# Reading the interface of a minibinder against an AsnC-type protein

The target is a bacterial HTH AsnC-type domain-containing protein, possibly just one domain of it: MQANIQTDAIDAKILTALGEDGRRSYAEVGADVGLSTAAVHERVKKMLERGVIRRFSISVDPHTVGLNFTAFVAIRNDGGAHCRDIAPRLRELPSVQELHSVAGEYDLLAKVRTPHARDLEAVLLQIKAIPGVARTTSTVVLNTEFEDQPLRLPGT

The starting design is a 90-residue minibinder: GARQRRALRLALGMVEVAIRAARDEARRAKRRGEPAESVIKLIPRPDKLLVEVGTDTYRVNKPDDLFSEADKERVRARAREGLAAVFAAN

The site combines a helical face (A117 to K128), strand residues (N68, F69 and A134 to V140) and a loop (V141 to E145). The binder's first helix lies across it, while its third strand pairs with the target's through backbone hydrogen bonds.

Every structure and binding outcome here comes from computation, and none from measurement. Each round makes replacements in the parent sequence, meaning the best design so far, and is compared with it.

## Round 1: L10N + G13E + I19L + T55D

Binder L10 rests against target L142, G13 grazes A117, and I19 makes no consistent contact. T55 lies against target R135 and shares a backbone hydrogen bond with T136. Is this variant better, worse or tied?

Prediction: Tied, so the parent sequence stays.

Binder N10 still meets target L142 and adds hydrogen bonds to the backbone of V141 and L142. D55 keeps the backbone bond but leaves R135, while E13 and L19 change no contacts. Elsewhere, binder R6 bonds to target N143 and A7 reaches L142, but R3 loses N143. The gains and losses may cancel.

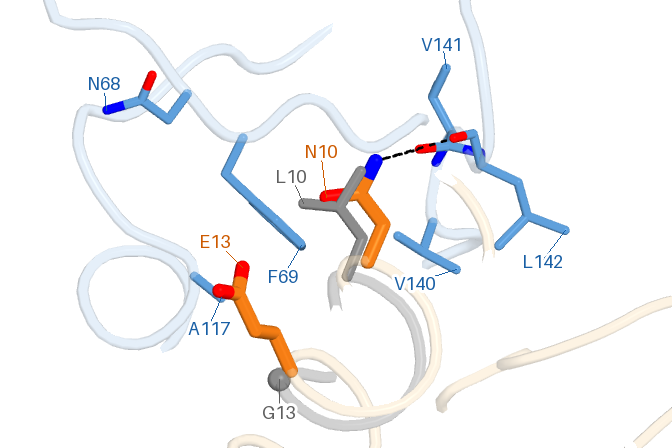
L10N and G13E near target F69, A117, V141 and L142, with old side chains gray, new ones orange and target residues blue. Here and below, any dashes link polar atoms that lie close in one sampled model; a bond that most other predictions lack is treated as absent in the text.

## Round 2: R20Y + G54W + D56E + P63I

Binder R20 lies against target R118, hydrogen-bonds to its backbone and forms a salt bridge with E121. G54 brushes target R135, D56 pairs with K128 and bonds to T136, and P63 touches L142. Do these replacements damage binding?

Prediction: They do; binding suffers greatly, and the parent is kept.

The variant cannot be placed reliably on the target, so its contacts are unknown. Tyrosine lacks arginine's charge, and tryptophan needs far more room than glycine. Either could matter, as could the other two changes.

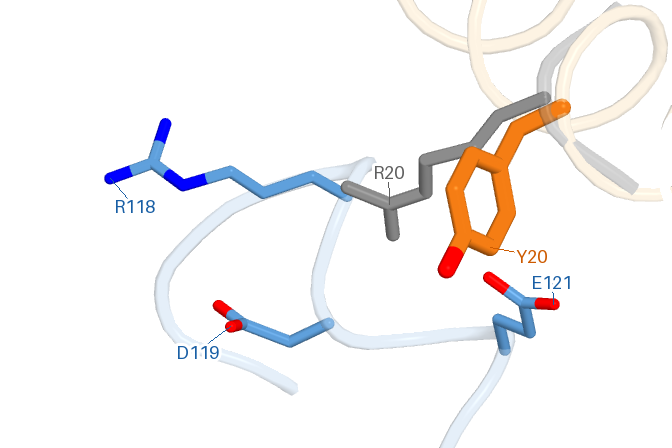
R20Y, overlaid on the parent's pose, beside target R118, D119 and E121.

## Round 3: T57S

Binder T57 shares backbone hydrogen bonds with target T136 and S138 and leans on T137. Should we worry that serine might wreck binding?

Prediction: No, it seems to leave binding alone. The parent stays.

S57 keeps the backbone bonds and trades packing against target T137 for a hydrogen bond. Strand pairing uses main-chain atoms, which probably makes threonine's methyl group dispensable here.

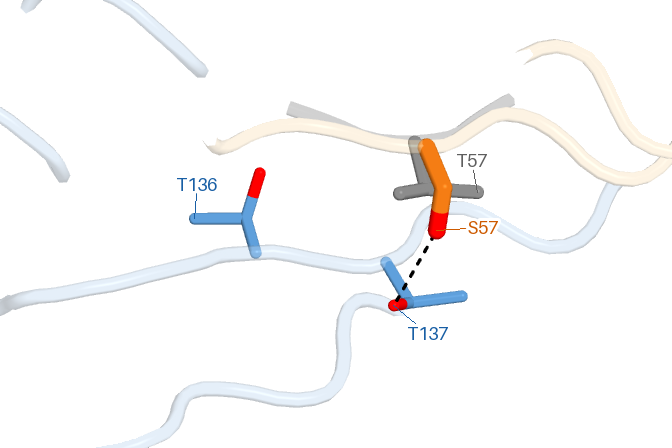
T57S beside target T136 and T137.

## Round 4: L10K + G13E + M14F + T55D

Binder L10 meets target L142, and G13 skims A117. M14 nestles among target F69, L120, S138 and V140, while T55 touches R135 and bonds to the T136 backbone. Does the variant hold on as well as before?

Prediction: Yes, and even better. It becomes the parent sequence.

Binder K10 still rests on target L142, F14 occupies the same largely hydrophobic patch, and E13 remains marginal. D55 keeps threonine's contacts and adds a salt bridge with R135. Binder R59 gains a hydrogen bond to target T139 and V60 reaches V140, though R3 loses N143.

An aromatic ring suits that patch, and an acid suits arginine, but no single replacement can claim the gain. G13E and T55D also appeared in the tie of round 1, where the salt bridge did not form.

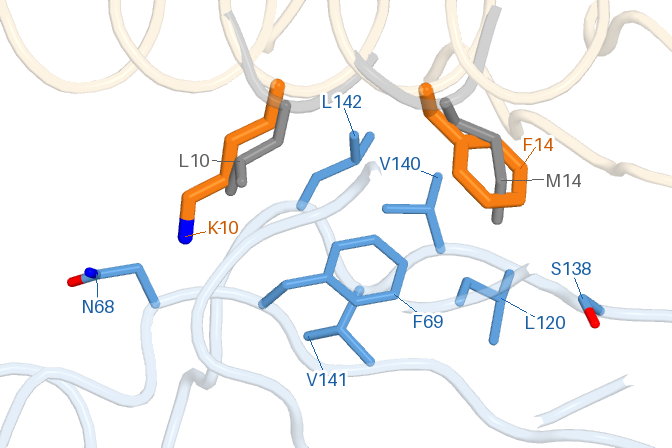
M14F and L10K among target F69, L120, S138, V140 and L142.

## Round 5: R3N + A21R + V60W + F67W

Binder R3 forms a salt bridge with target E145, and A21 just reaches E121. V60 sits against target V140, and F67 against L142. Is binding enhanced?

Prediction: No, it is greatly diminished. The parent stays.

Binder N3 loses the salt bridge, and W60 only grazes target V140. R21 and V17 now press against target E121, and W67 keeps L142. Binder R59 also loses its backbone bond to V140, suggesting that the added bulk may disturb the end of the strand pairing.

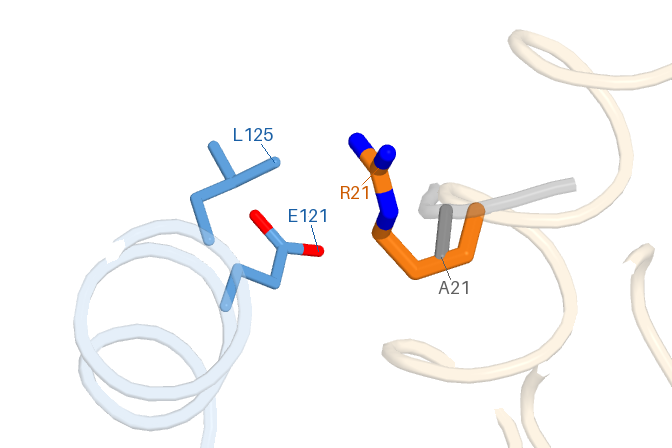
A21R beside target E121 and L125.

## Round 6: F87Y

Binder F87, in the second helix, has no lasting contact with the target. Does tyrosine compromise binding relative to the parent sequence?

Prediction: No, it matches the parent, which is retained.

Y87 also stays clear of the target, so its added hydroxyl presumably has nothing at the interface to help or hinder.

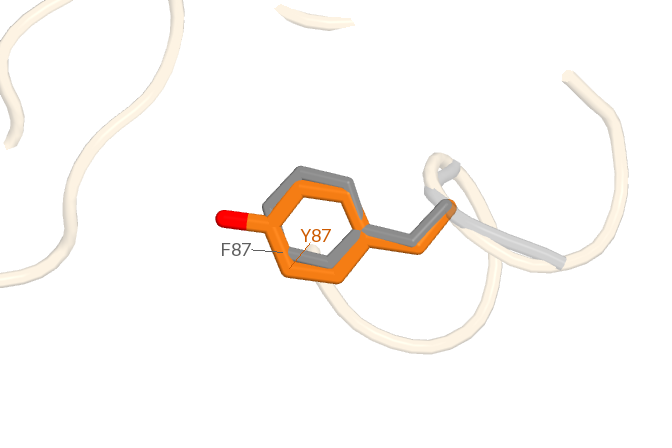
F87Y, with no target residue close enough to draw.

## Round 7: A7I + A21K

Two alanines in the binder's first helix make glancing contacts, A7 with target L142 and A21 with E121. How does the variant compare: better, worse or tied?

Prediction: Far worse, so neither replacement is kept.

Binder I7 now packs against target L142, while K21 hardly reaches E121. These contacts do not explain the drop. Larger side chains may hinder the helix from seating, even where their chemistry looks complementary.

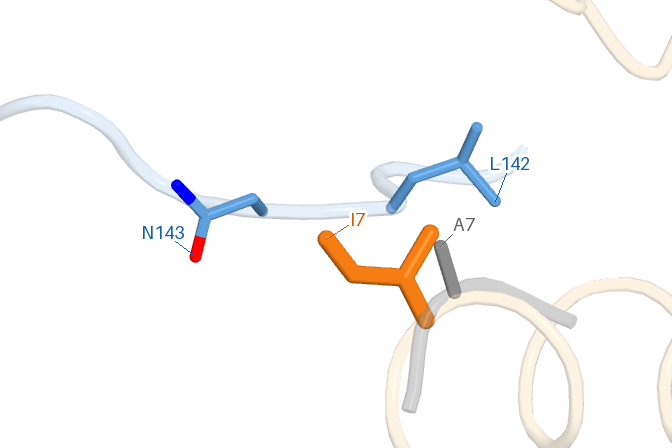
A7I near target L142 and N143.

## Round 8: E13L + F67L

Binder E13 brushes target A117, and F67 rests on L142. Does this pair harm binding?

Prediction: It doesn't; binding is stable. The parent is unchanged.

Binder L13 remains at the margin of target A117. L67 keeps the contact with L142, which binder P63 now joins. Leucine seems able to supply the hydrophobic surface at position 67 without a ring.

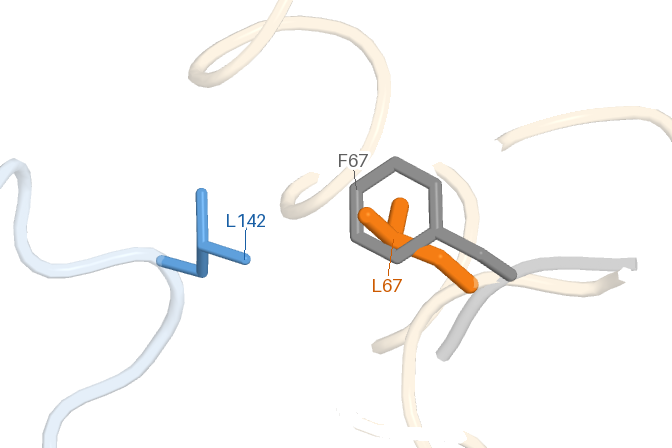
F67L against target L142.

## Round 9: R3L + D56Q

Binder R3 has a salt bridge with target E145. D56 has another with K128, plus a hydrogen bond to T136. Is there reason to worry about this pair?

Prediction: Yes, binding worsens, and the parent stays.

Both salt bridges disappear. Binder L3 settles against target N143 and P63 against L142, while Q56 only skims L124, L125 and T136. The new packing apparently cannot make up for the lost polar contacts, though the share of each replacement is unknown.

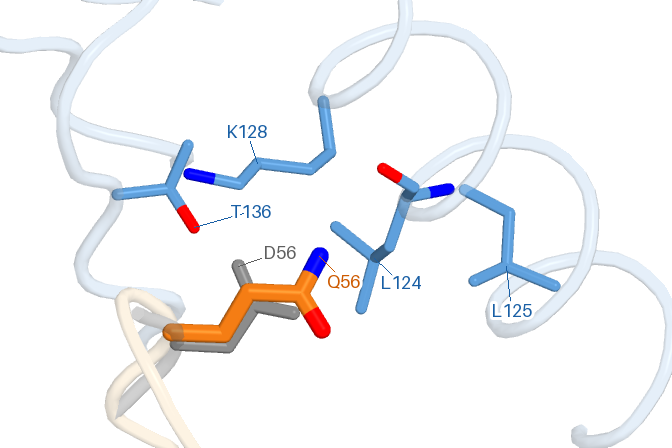
D56Q near target L124, L125, K128 and T136.

## Round 10: K10Y + R20A + A21K + D55E

Binder K10 lies against target L142. R20 pairs with target E121, which A21 grazes, and D55 pairs with R135 while bonding to the T136 backbone. Does the variant keep as good a grip?

Prediction: No, it holds on far less well and is set aside.

No dependable binding arrangement emerges. Alanine cannot make R20's salt bridge, and position 21 is enlarged again, as in rounds 5 and 7. Both are plausible causes, but neither is isolated.

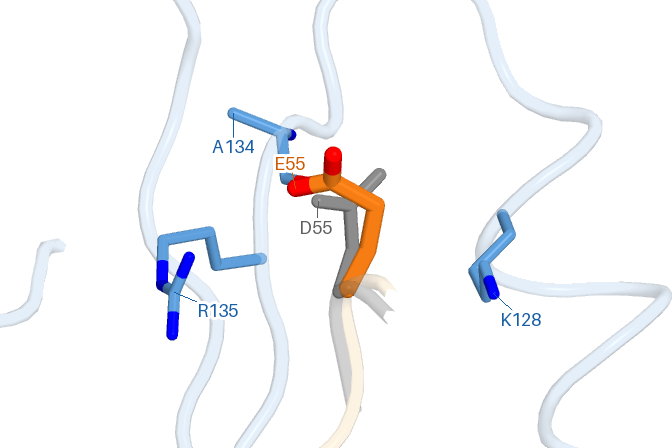
D55E near target K128, A134 and R135.

## Round 11: V17S + G54W

Binder V17 sits against target A117, and the loop residue G54 lightly touches R135. Do these replacements enhance binding?

Prediction: No, it is sharply reduced. The parent remains.

The variant's position on the target is too uncertain to read contacts from. Serine removes hydrophobic surface from the helix, and tryptophan may crowd or strain a loop that relies on glycine's flexibility. G54W also featured in round 2, again with other changes.

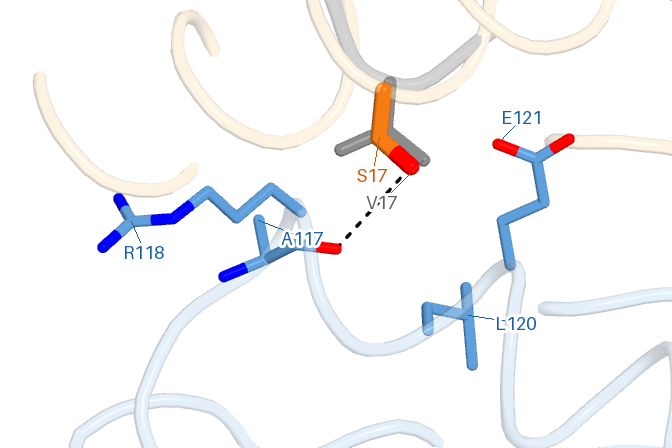
V17S near target A117, R118, L120 and E121.

## Round 12: E13N

Binder E13 makes only a faint contact with target A117. Does asparagine compromise binding?

Prediction: No, it's an improvement, and the variant becomes the parent sequence.

N13 touches target A117 just as faintly, so the contacts offer no explanation. Removing a negative charge is not an obvious answer either, since leucine did that in the tie of round 8, albeit alongside F67L.

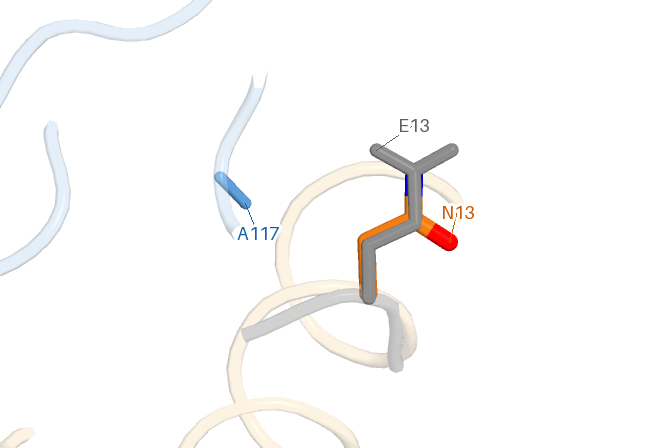
E13N beside target A117.

## Round 13: V60I + K62F

Binder V60 rests against target V140, while K62, in the following loop, makes no regular contact. Would you call the variant better, worse or tied?

Prediction: Better. Both replacements enter the parent sequence.

Binder I60 only brushes target V140, and F62 stays off the target. No new contact accounts for the gain. The pair may support the binder's own strand and loop, but that is conjecture.

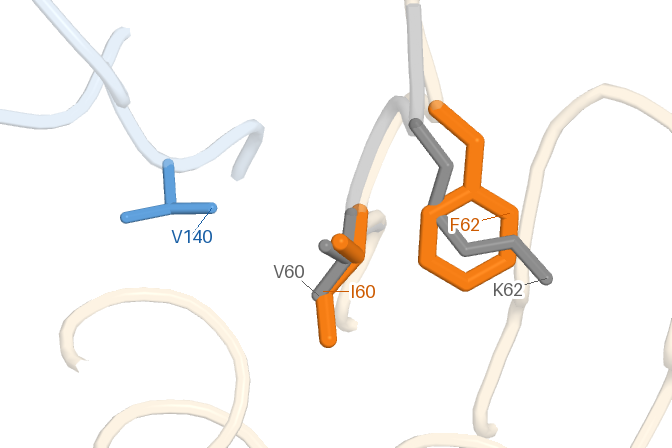
V60I and K62F with target V140.

## Round 14: R6Q + Y58I

Binder R6 skims target L142 and N143. Y58 lies across target L120 and L124. Do these replacements damage binding?

Prediction: They do; binding suffers badly. The parent stays.

Binder Q6 makes the same light contacts, but I58 loses both leucines and only grazes target S138. Isoleucine is hydrophobic, yet seems too short to span the gap from the strand to the target's helix. That makes Y58I the likelier cause, although R6Q cannot be excluded.

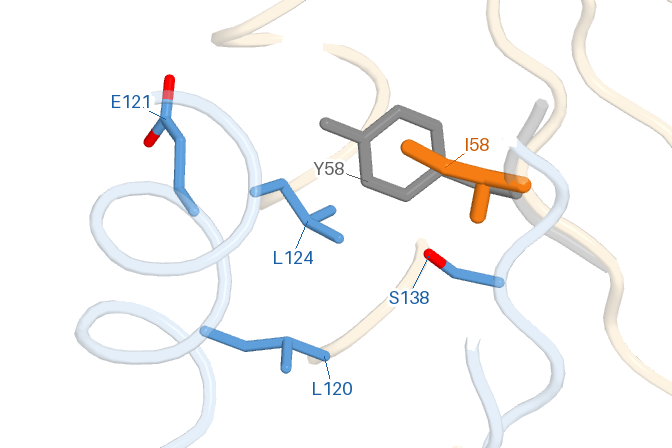
Y58I near target L120, E121, L124 and S138.

## Round 15: F14M + D55T

These replacements restore two starting residues. Binder F14 contacts target F69, L120, S138 and V140, while D55 pairs with R135 and bonds to the T136 backbone. Should we fear for binding?

Prediction: No, it appears unaffected. The parent keeps F14 and D55.

Binder M14 meets the same target residues. T55 loses the salt bridge but keeps its other contacts and gains a hydrogen bond to target K128, while binder K10 bonds to the N68 backbone. These new bonds may compensate. In this background, neither the ring nor the acid appears essential.

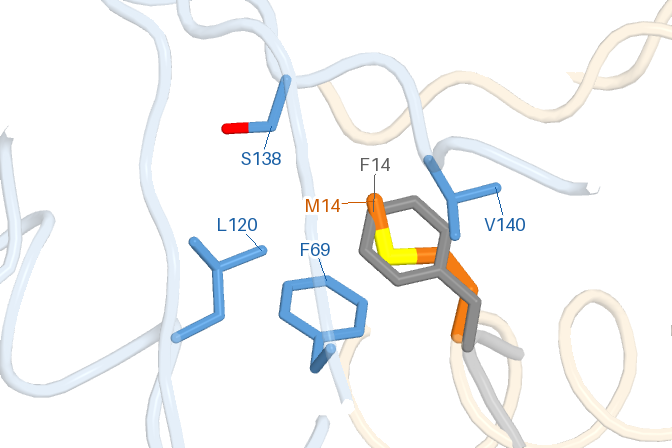
F14M among target F69, L120, S138 and V140.

## The resulting design

The best design comes from round 13 and carries L10K + G13N + M14F + T55D + V60I + K62F. It is predicted to bind far better than the start, with a confidently modelled interface.

Its sequence is: GARQRRALRKALNFVEVAIRAARDEARRAKRRGEPAESVIKLIPRPDKLLVEVGDDTYRINFPDDLFSEADKERVRARAREGLAAVFAAN

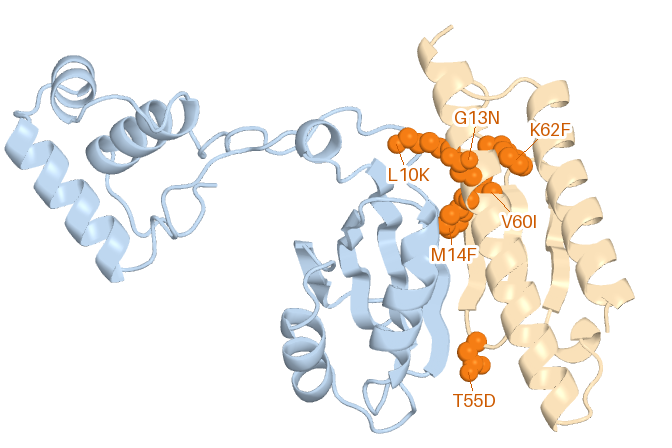
The whole final complex, with the target pale blue, the binder pale orange and side chains that differ from the start as orange spheres.

## What this target wants from a binder

The predictions favor a binder strand whose positions 55 to 59 pair with the backbone of target T136, S138 and V140. Threonine or serine serves at 57, and aspartate or threonine at 55.

They also favor hydrophobic cover on both sides of that pairing. Binder position 14 takes phenylalanine or methionine against target F69, L120 and V140, Y58 reaches L120 and L124, and V17 meets A117. Target L142 is covered by binder K10, P63, L66 and phenylalanine or leucine at 67. Asparagine at 13 and the I60 and F62 pair are preferred for reasons the contacts leave open.

Among polar contacts, the predictions favor keeping binder D56 against target K128, R3 against E145, and R20 near R118 and E121. They argue against losing these partners, putting serine at 17, shortening 58, enlarging 7 or 21, and placing tryptophan at 54 or 60. Each of those cautions comes from combined replacements, so none is established on its own.